The target is an HTH hxlR-type domain-containing protein from Bacillota, possibly a single domain of it, and the starting design is a helical minibinder of 79 residues. All the structures and changes in binding described here come from computation, not experiment.

Target sequence: MEESKQIQCPVTEALKILGGKWRIPILWKLAEEPLRYNELKRRLAGITNIMLTRSLRELEQYRLVERIQHETVPPNVEYLLAEDGKKLIPALNLIKEWGIEVIEEYPFSDKN

Starting design: SVRAIGQELLAIFERNGSLTDREIERTLNRYMDEDDDAEPLALDRVVTAVEAARASGGSEEANQNVLDVLRELAAADDQ

Predicted starting complex, target first:
Amino acid sequence: MEESKQIQCPVTEALKILGGKWRIPILWKLAEEPLRYNELKRRLAGITNIMLTRSLRELEQYRLVERIQHETVPPNVEYLLAEDGKKLIPALNLIKEWGIEVIEEYPFSDKN
Amino acid sequence: SVRAIGQELLAIFERNGSLTDREIERTLNRYMDEDDDAEPLALDRVVTAVEAARASGGSEEANQNVLDVLRELAAADDQ
């Protein structure tokens, strides 16, 4: 009678993927252009090497980010948005727009 | 450089039997060059191995894999 399988909540799963302090900021920087690891680190003030490495590995595992290794000496490695990462950017922008409006009016920091 | 990072992390791991995030980050801050893209690839391998060892509770197999990764990095030819 009900669906033959229960679809896991895709928004809840997406939020797990996008969780943490750095994953969304990383996606937004890579939406601007492909970046080398150390350039990305410089644009993300305060991120540690370990946090950037973990965040990039996780984003790659979810196919939101790709790594391109150029065959140079020394190696030239760039990170860029994968196709699914590019598709996500408009949704993140909508959440950002909602957040700007709601947080300005949201009472959690000064009303409660 | 990859070699310097590998040499220091290997020494710490051989002495302590483990690597903490603080030790790894401190080593990276000391030796990582902003123009060396091989270092991030090596770091990914180290973090993966160390996290697997932590998840296993420090099993001999996982710790040997950490050693293998660190020895390979310590032997790298830095250019």
């Amino acid at each position: 009678m009900e669906e033959s399988k229960q679809i896991q909540c895709p928004v809840t799963e997406a939020l797990k993927i996008l969780g943490g302090k750095w994953r969304i900021p990383i996606l937004w920087k890579l939406a601007e252009e492909p970046l080398r690891y150390n350039e990305l680190k410089r644009r993300l003030a305060g991120i540690t090497n370990i946090m950037l490495t973990r965040s990039l590995r996780e984003l790659e595992q979810y196919r939101l980010v790709e790594r391109i290794q150029h065959e140079t000496v020394p190696p030239n490695v760039e990170y860029l948005l994968a196709e699914d990462g590019k598709k996500l950017i408009p949704a993140l922008n909508l959440i950002k727009e909602w957040g700007i409006e709601v947080i300005e009016e949201y009472p959690f920091s000064d009303k409660n | 450089s990859v070699r310097a990072i590998g040499q220091e992390l290997l020494a710490i791991f051989e002495r302590n039997g483990s690597l903490t995030d603080r030790e790894i980050e401190r080593t990276l801050n000391r030796y990582m060059d902003e123009d060396d893209d091989a270092e991030p690839l090596a770091l990914d391998r180290v973090v993966t191995a160390v996290e697997a060892a932590r998840a296993s509770g420090g099993s001999e197999e996982a710790n040997q894999n950490v050693l293998d990764v660190l020895r390979e990095l310590a032997a790298a030819d830095d250019q």

The binder sits against the target with its second and third helices and the loop between them. On helix 2, D21, I24 and E25 gather around the target's N49 and I50. On helix 3, L43 and V47 rest against the target's T53, while D37, D44 and E51 pair with target arginines. Each step mutates the working design, meaning the best one so far.

The first step is M32S/D37H. The binder's M32 lies against the target's Y37, while D37 forms a salt bridge with the target's R36, touches N76 and hydrogen-bonds to the backbone of V77. Should this variant be considered a downgrade?

Result: No, it is predicted to be essentially a lateral move, and the working design stays. S32 only grazes the target's N38, H37 settles against P74, and the binder's loop loses backbone hydrogen bonds. The contacts do not explain why these losses cost so little.

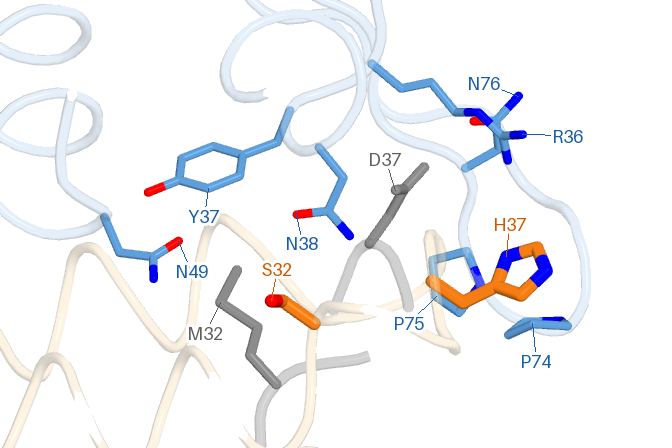
D37H and M32S near the target's R36, Y37, N38 and P74, with old side chains in gray, new ones in orange and target residues in blue. In every panel, a dashed line is a polar contact in that particular model; a bond that most other predictions lack is treated as absent in the text.

Next comes E25L/D33Y/E51P/Q79S. The binder's E25 hydrogen-bonds to the target's N49 and to the backbone of N49 and I50, and E51 pairs with the target's R54 and R57. D33 and Q79 hardly reach the target. Hypothetically, would these mutations make binding worse or better?

Result: Far worse, by prediction, with no reliable placement of the binder. Leucine cannot accept glutamate's hydrogen bonds, and proline removes a charge while straining a helix. Either could be responsible.

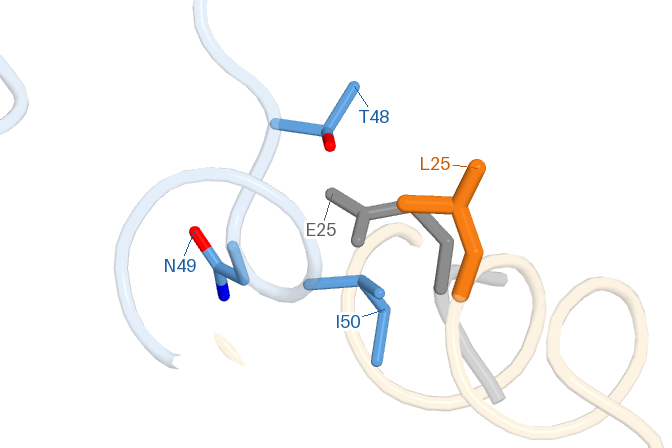
E25L beside the target's T48, N49 and I50.

E25D/N29Y shortens the binder's E25 and replaces N29, which also hydrogen-bonds to the target's N49. If adopted, would the pair be worth keeping?

Result: No, predicted binding declines. D25 still reaches the backbone of the target's I50 but loses N49, and Y29 finds no lasting partner. The thinner hydrogen bonding around N49 is a likely cause.

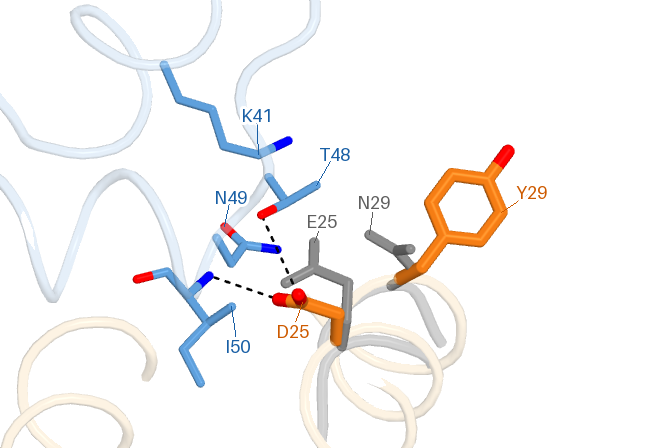
E25D and N29Y with the target's K41, T48, N49 and I50.

E25D/A38P makes the same shortening beside the target's N49 and I50, now with a proline replacing the binder's A38, which has no regular contact. Is this a downgrade?

Result: Yes, a predicted downgrade. D25 holds the target's N49 this time but loses I50. P38 meets the target's Y37 and other contacts shift, with the binder's D21 losing its salt bridge. Aspartate may be too short to hold both N49 and I50, though neither step tests it alone.

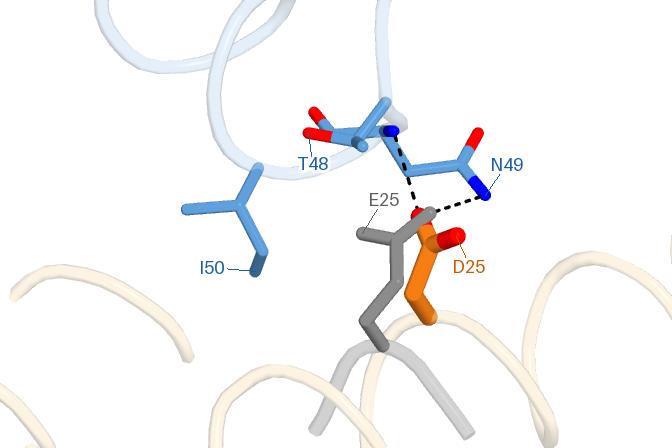
E25D next to the target's T48, N49 and I50.

D36V changes a binder loop residue that only brushes the target's R36 and N38. Would valine here make binding worse or better?

Result: Neither, according to the prediction, so it is set aside. The backbone of V36 hydrogen-bonds to the target's N38, while the binder's D35 loses its backbone bond to R36. This looks like an even trade.

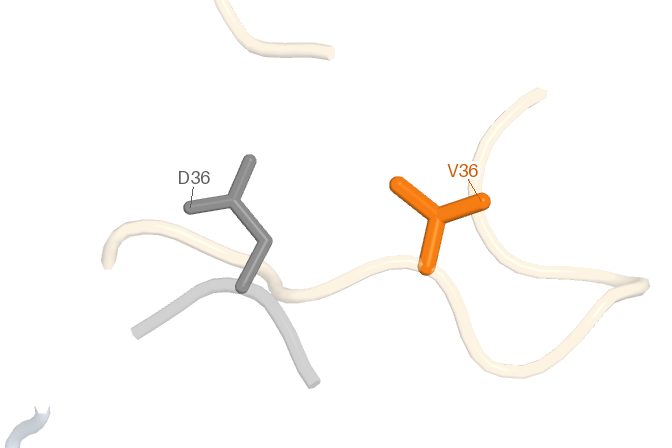
D36V, with the old binder laid onto the new pose and no target residue close enough to be drawn.

D36N gives that same lightly touching position a neutral amide of similar size. Would it be worth keeping?

Result: Yes, predicted binding improves, and D36N enters the working design. N36 remains at the edge, skimming the target's R36, N38 and now P74, so the contacts do not explain the gain. Valine also removed the charge without helping, which suggests that asparagine may suit the loop's shape.

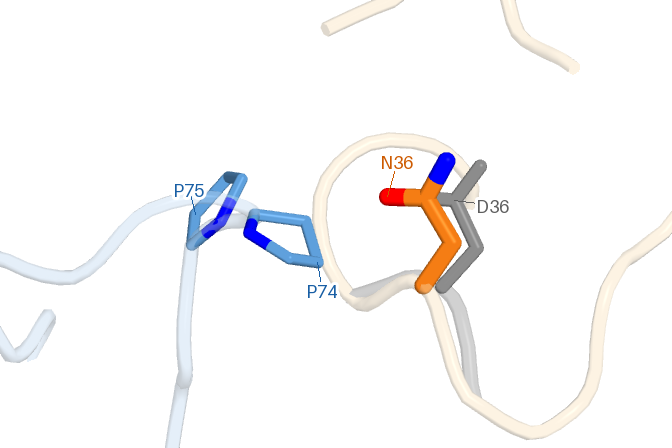
D36N near the target's P74 and P75.

D21V/E25Q alters two acids on the binder's helix 2. D21 forms a salt bridge with the target's R54, and E25 hydrogen-bonds to N49 and I50. Should we count this as a downgrade?

Result: Yes, a large predicted downgrade, with no convincing bound arrangement. Valine cannot form the salt bridge, and glutamine keeps glutamate's length but lacks its charge. The target's backbone NH groups may favor a carboxylate, but the two effects cannot be separated.

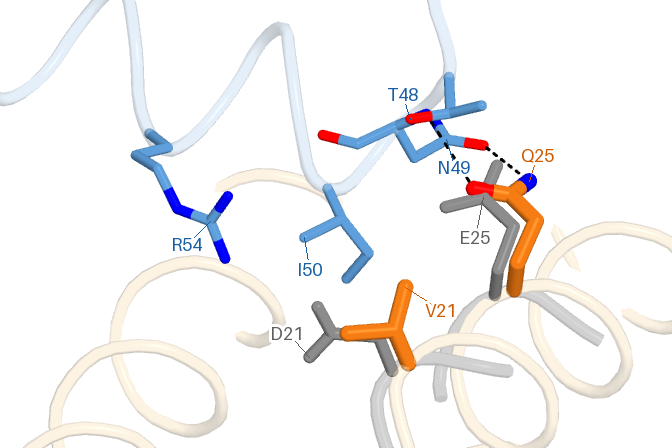
E25Q and D21V with the target's T48, N49, I50 and R54.

Now consider M32Y/L43A/E51Q/R54H. The binder's M32 touches the target's Y37, L43 lies against N49 and T53, and E51 pairs with the target's R54 and R57. The binder's own R54 sits near the like-charged target R54. Would binding be worse or better?

Result: Worse, in the prediction. Y32 keeps the contact with Y37, but A43 scarcely reaches T53, Q51 retains only a hydrogen bond to R57, and H54 makes no lasting contact. Lost packing and salt bridges probably outweigh any relief from repulsion.

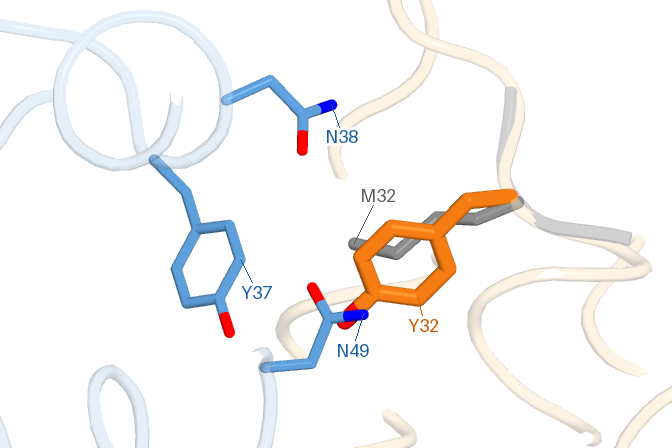
M32Y beside the target's Y37, N38 and N49.

L41D puts an acid in place of a binder leucine that rests on the target's strand residues Q69 and V77. If adopted, would it earn its place?

Result: No, binding is expected to decline. D41 gains a salt bridge with the target's R67 but gives up leucine's packing, and the binder's A38 leaves P75. This spot appears to value a nonpolar surface above another charge pair.

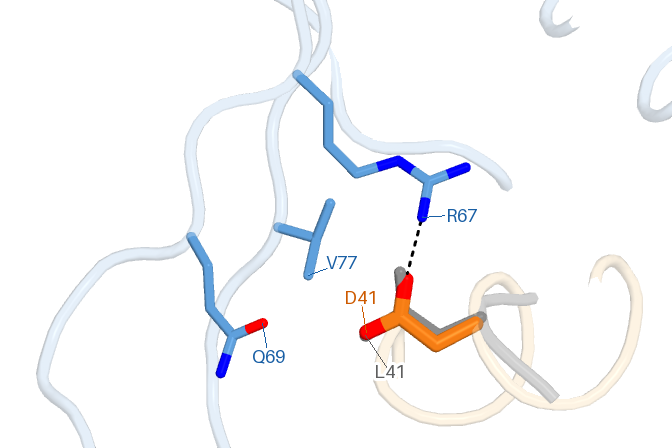
D41 replacing L41 near the target's R67, Q69 and V77.

V47L/E51D enlarges the binder's V47, which touches the target's T53, and shortens E51, which pairs with the target's R54 and R57. Is this variant a downgrade?

Result: No, it is a predicted upgrade, and both mutations join D36N in the working design. L47 spans the target's I50, T53 and R54, while D51 preserves the salt bridges. The binder's D44 also meets T53, and M32 moves from the target's Y37 to N49. Fuller packing with no loss of charge pairing is a plausible reason, although neither mutation is tested separately.

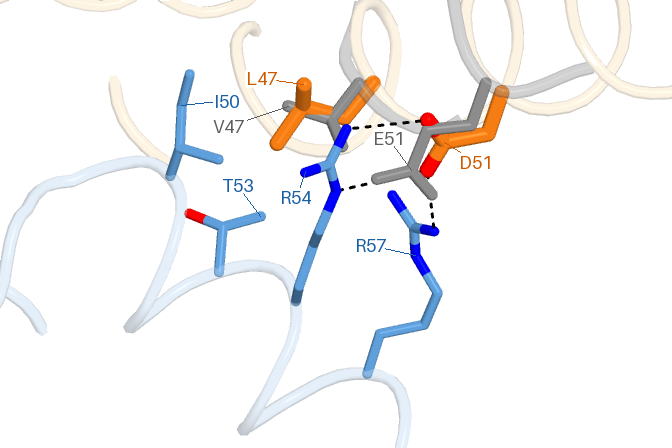
V47L and E51D against the target's I50, T53, R54 and R57.

In I24L/D37N/L43P/Q79N, the binder's I24 starts out against the target's I50, D37 engages R36, N76 and V77, L43 touches N49 and T53, and Q79 just brushes V73. Would these mutations weaken or strengthen binding?

Result: They are predicted to weaken it. L24 still meets I50, but N37 merely leans on R36, P43 touches only T53, and N79 has no steady partner. The binder's L41 and D44 lose packing too, perhaps because proline distorts helix 3 or because the acid at its start is gone.

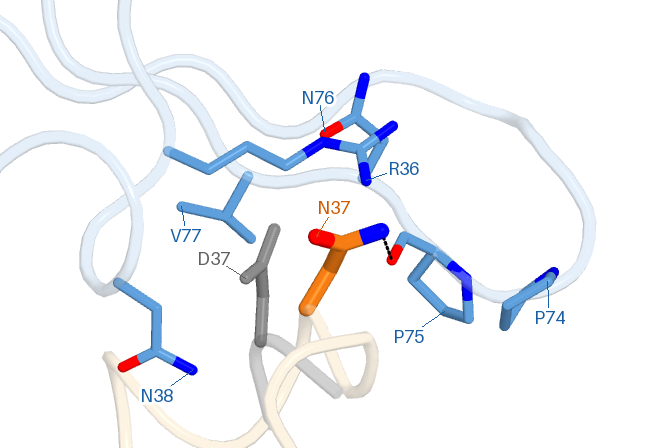
D37N among the target's R36, N38, P75, N76 and V77.

S18R/E34D changes the binder's S18, which has no regular contact, and E34, which now pairs with the target's R42 and hydrogen-bonds through its backbone to N38. Would the pair be worth keeping?

Result: Not especially; predicted binding barely changes, and neither is kept. D34 preserves both interactions and R18 finds no partner, so the shorter acid seems adequate. A new hydrogen bond from the binder's T48 to the target's R57 brings no evident benefit.

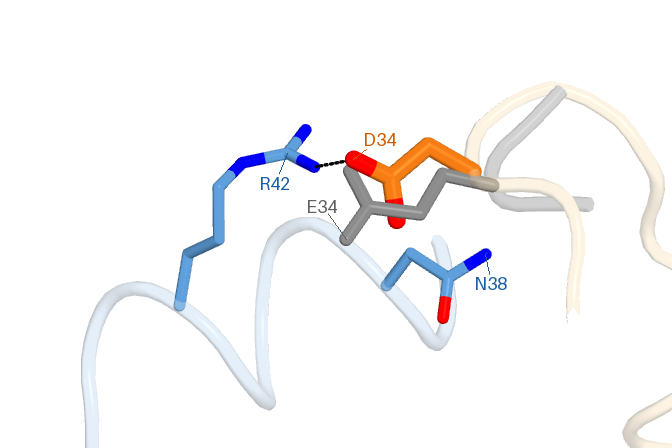
E34D with the target's N38 and R42.

E25S/N36Q/L47F/Q79E replaces the binder's E25, hydrogen-bonded to the target's N49 and I50, and L47, seated on I50, T53 and R54. N36 and Q79 touch the target only lightly. Should this be considered a downgrade?

Result: Yes, a large one by prediction, and the binder has no dependable pose. Serine is probably too short to stand in for glutamate, and phenylalanine may crowd the space leucine fills, but no single mutation can be blamed.

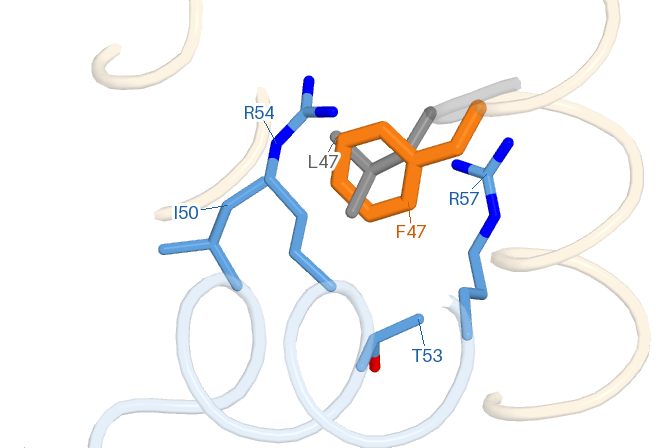
L47F beside the target's I50, T53, R54 and R57.

With L28F/E34D/E39V/A62G, the binder's E34, which engages the target's R42 and N38, is again shortened. L28 by now only grazes the target's N49, and E39 and A62 make no regular contact. Would binding be worse or better?

Result: Better, as modelled, and all four mutations enter the working design. F28 still only grazes N49, D34 keeps the R42 salt bridge, and V39 and G62 stay out of contact. Elsewhere, the binder's E25 gains packing against I50, and M32 and the backbone of D33 engage the target's N38. The benefit may be indirect, through a small adjustment of helix 2 and the loop.

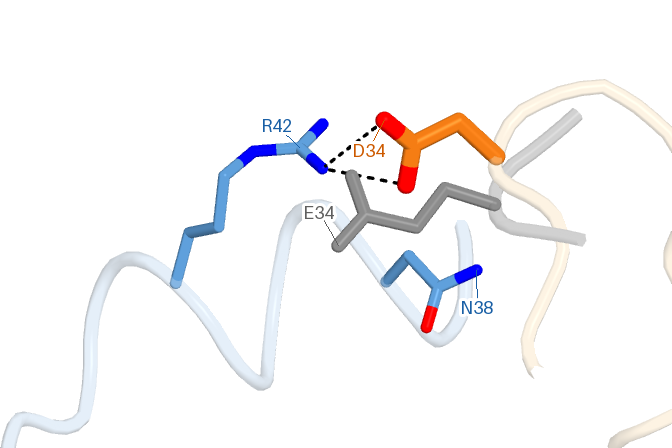
E34D near the target's N38 and R42.

D35R reverses the charge of a binder loop residue that skims the target's R36 and P74. If adopted, would it be worth keeping?

Result: Not especially; computed binding is about the same, and D35 stays. R35 skims the same residues, suggesting that this side chain is too peripheral for its charge to matter much.

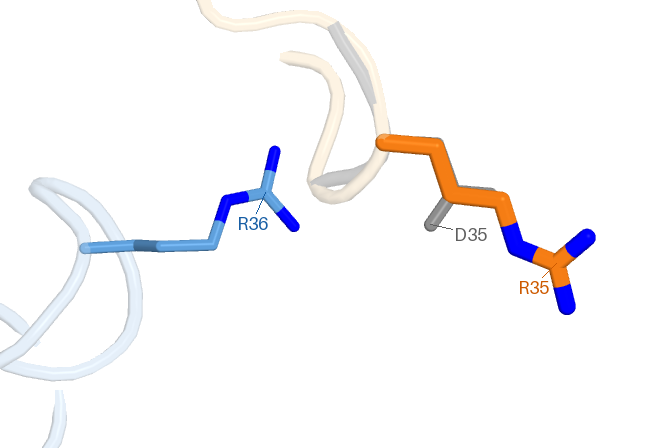
D35R near the target's R36.

D34E restores the longer acid at the binder position that pairs with the target's R42. Is this a downgrade?

Result: No, it is essentially a lateral move in the prediction, and D34 remains. E34 keeps the salt bridge and also rests against the target's N38. Since either acid serves, the earlier gain from L28F/E34D/E39V/A62G probably came from among the other three mutations.

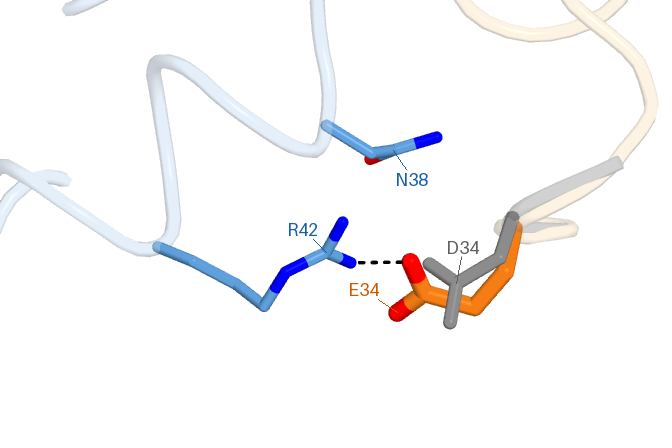
D34E with the target's N38 and R42.

E25R/D37L/L43Y/R54A spans both contacting helices. The binder's E25 holds the target's N49 and I50, D37 engages R36 and the stretch from P75 to V77, L43 lies on N49 and T53, and the binder's R54 sits near the target's R54. Would binding be worse or better?

Result: Far worse, by prediction, with no credible placement on the target. Reversing the charge at 25 and removing it at 37 probably breaks both hydrogen-bond networks, and tyrosine may be too bulky at 43, though their shares are unknown.

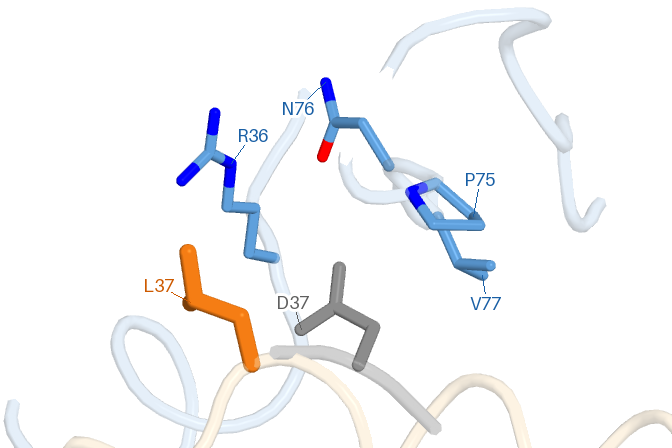
D37L beside the target's R36, P75, N76 and V77.

The best design overall carries L28F/E34D/D36N/E39V/V47L/E51D/A62G. Its predicted binding is far better than that of the starting design, and its interface is modelled with confidence.

Final design: SVRAIGQELLAIFERNGSLTDREIERTFNRYMDDDNDAVPLALDRVLTAVDAARASGGSEEGNQNVLDVLRELAAADDQ

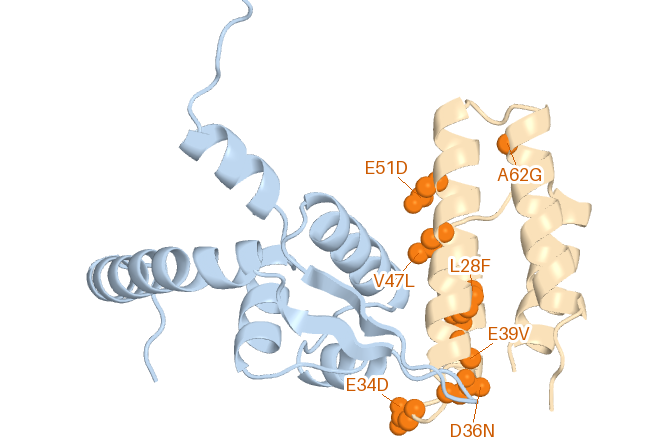
The whole final complex, with the target in pale blue, the binder in pale orange and side chains that differ from the start as orange spheres.

The predictions favor a binder that combines well-placed acids with moderately sized nonpolar side chains. Glutamate at binder position 25, supported by N29, holds the target's N49 and the backbone of N49 and I50. Every variant that replaced it fared worse, although each carried other mutations too. Acids at binder positions 21, 34, 37, 44 and 51 meet the target's R36, R42, R54, R57 and R67. Either acid works at 34, aspartate serves at 51, and histidine was tolerated at 37 alongside M32S.

For packing, the predictions favor I24, L43 and L47 on the binder over the target's N49, I50 and T53, and L41 against the target's V77. In the binder's loop, asparagine is preferred at 36, while 35 tolerates either charge. They argue against trading L41 for an acid, even one that gains a salt bridge. Less certainly, because these changes came in groups, they also argue against proline in helix 3, aromatic rings at 43 or 47, and removing the acids at 21 or 51.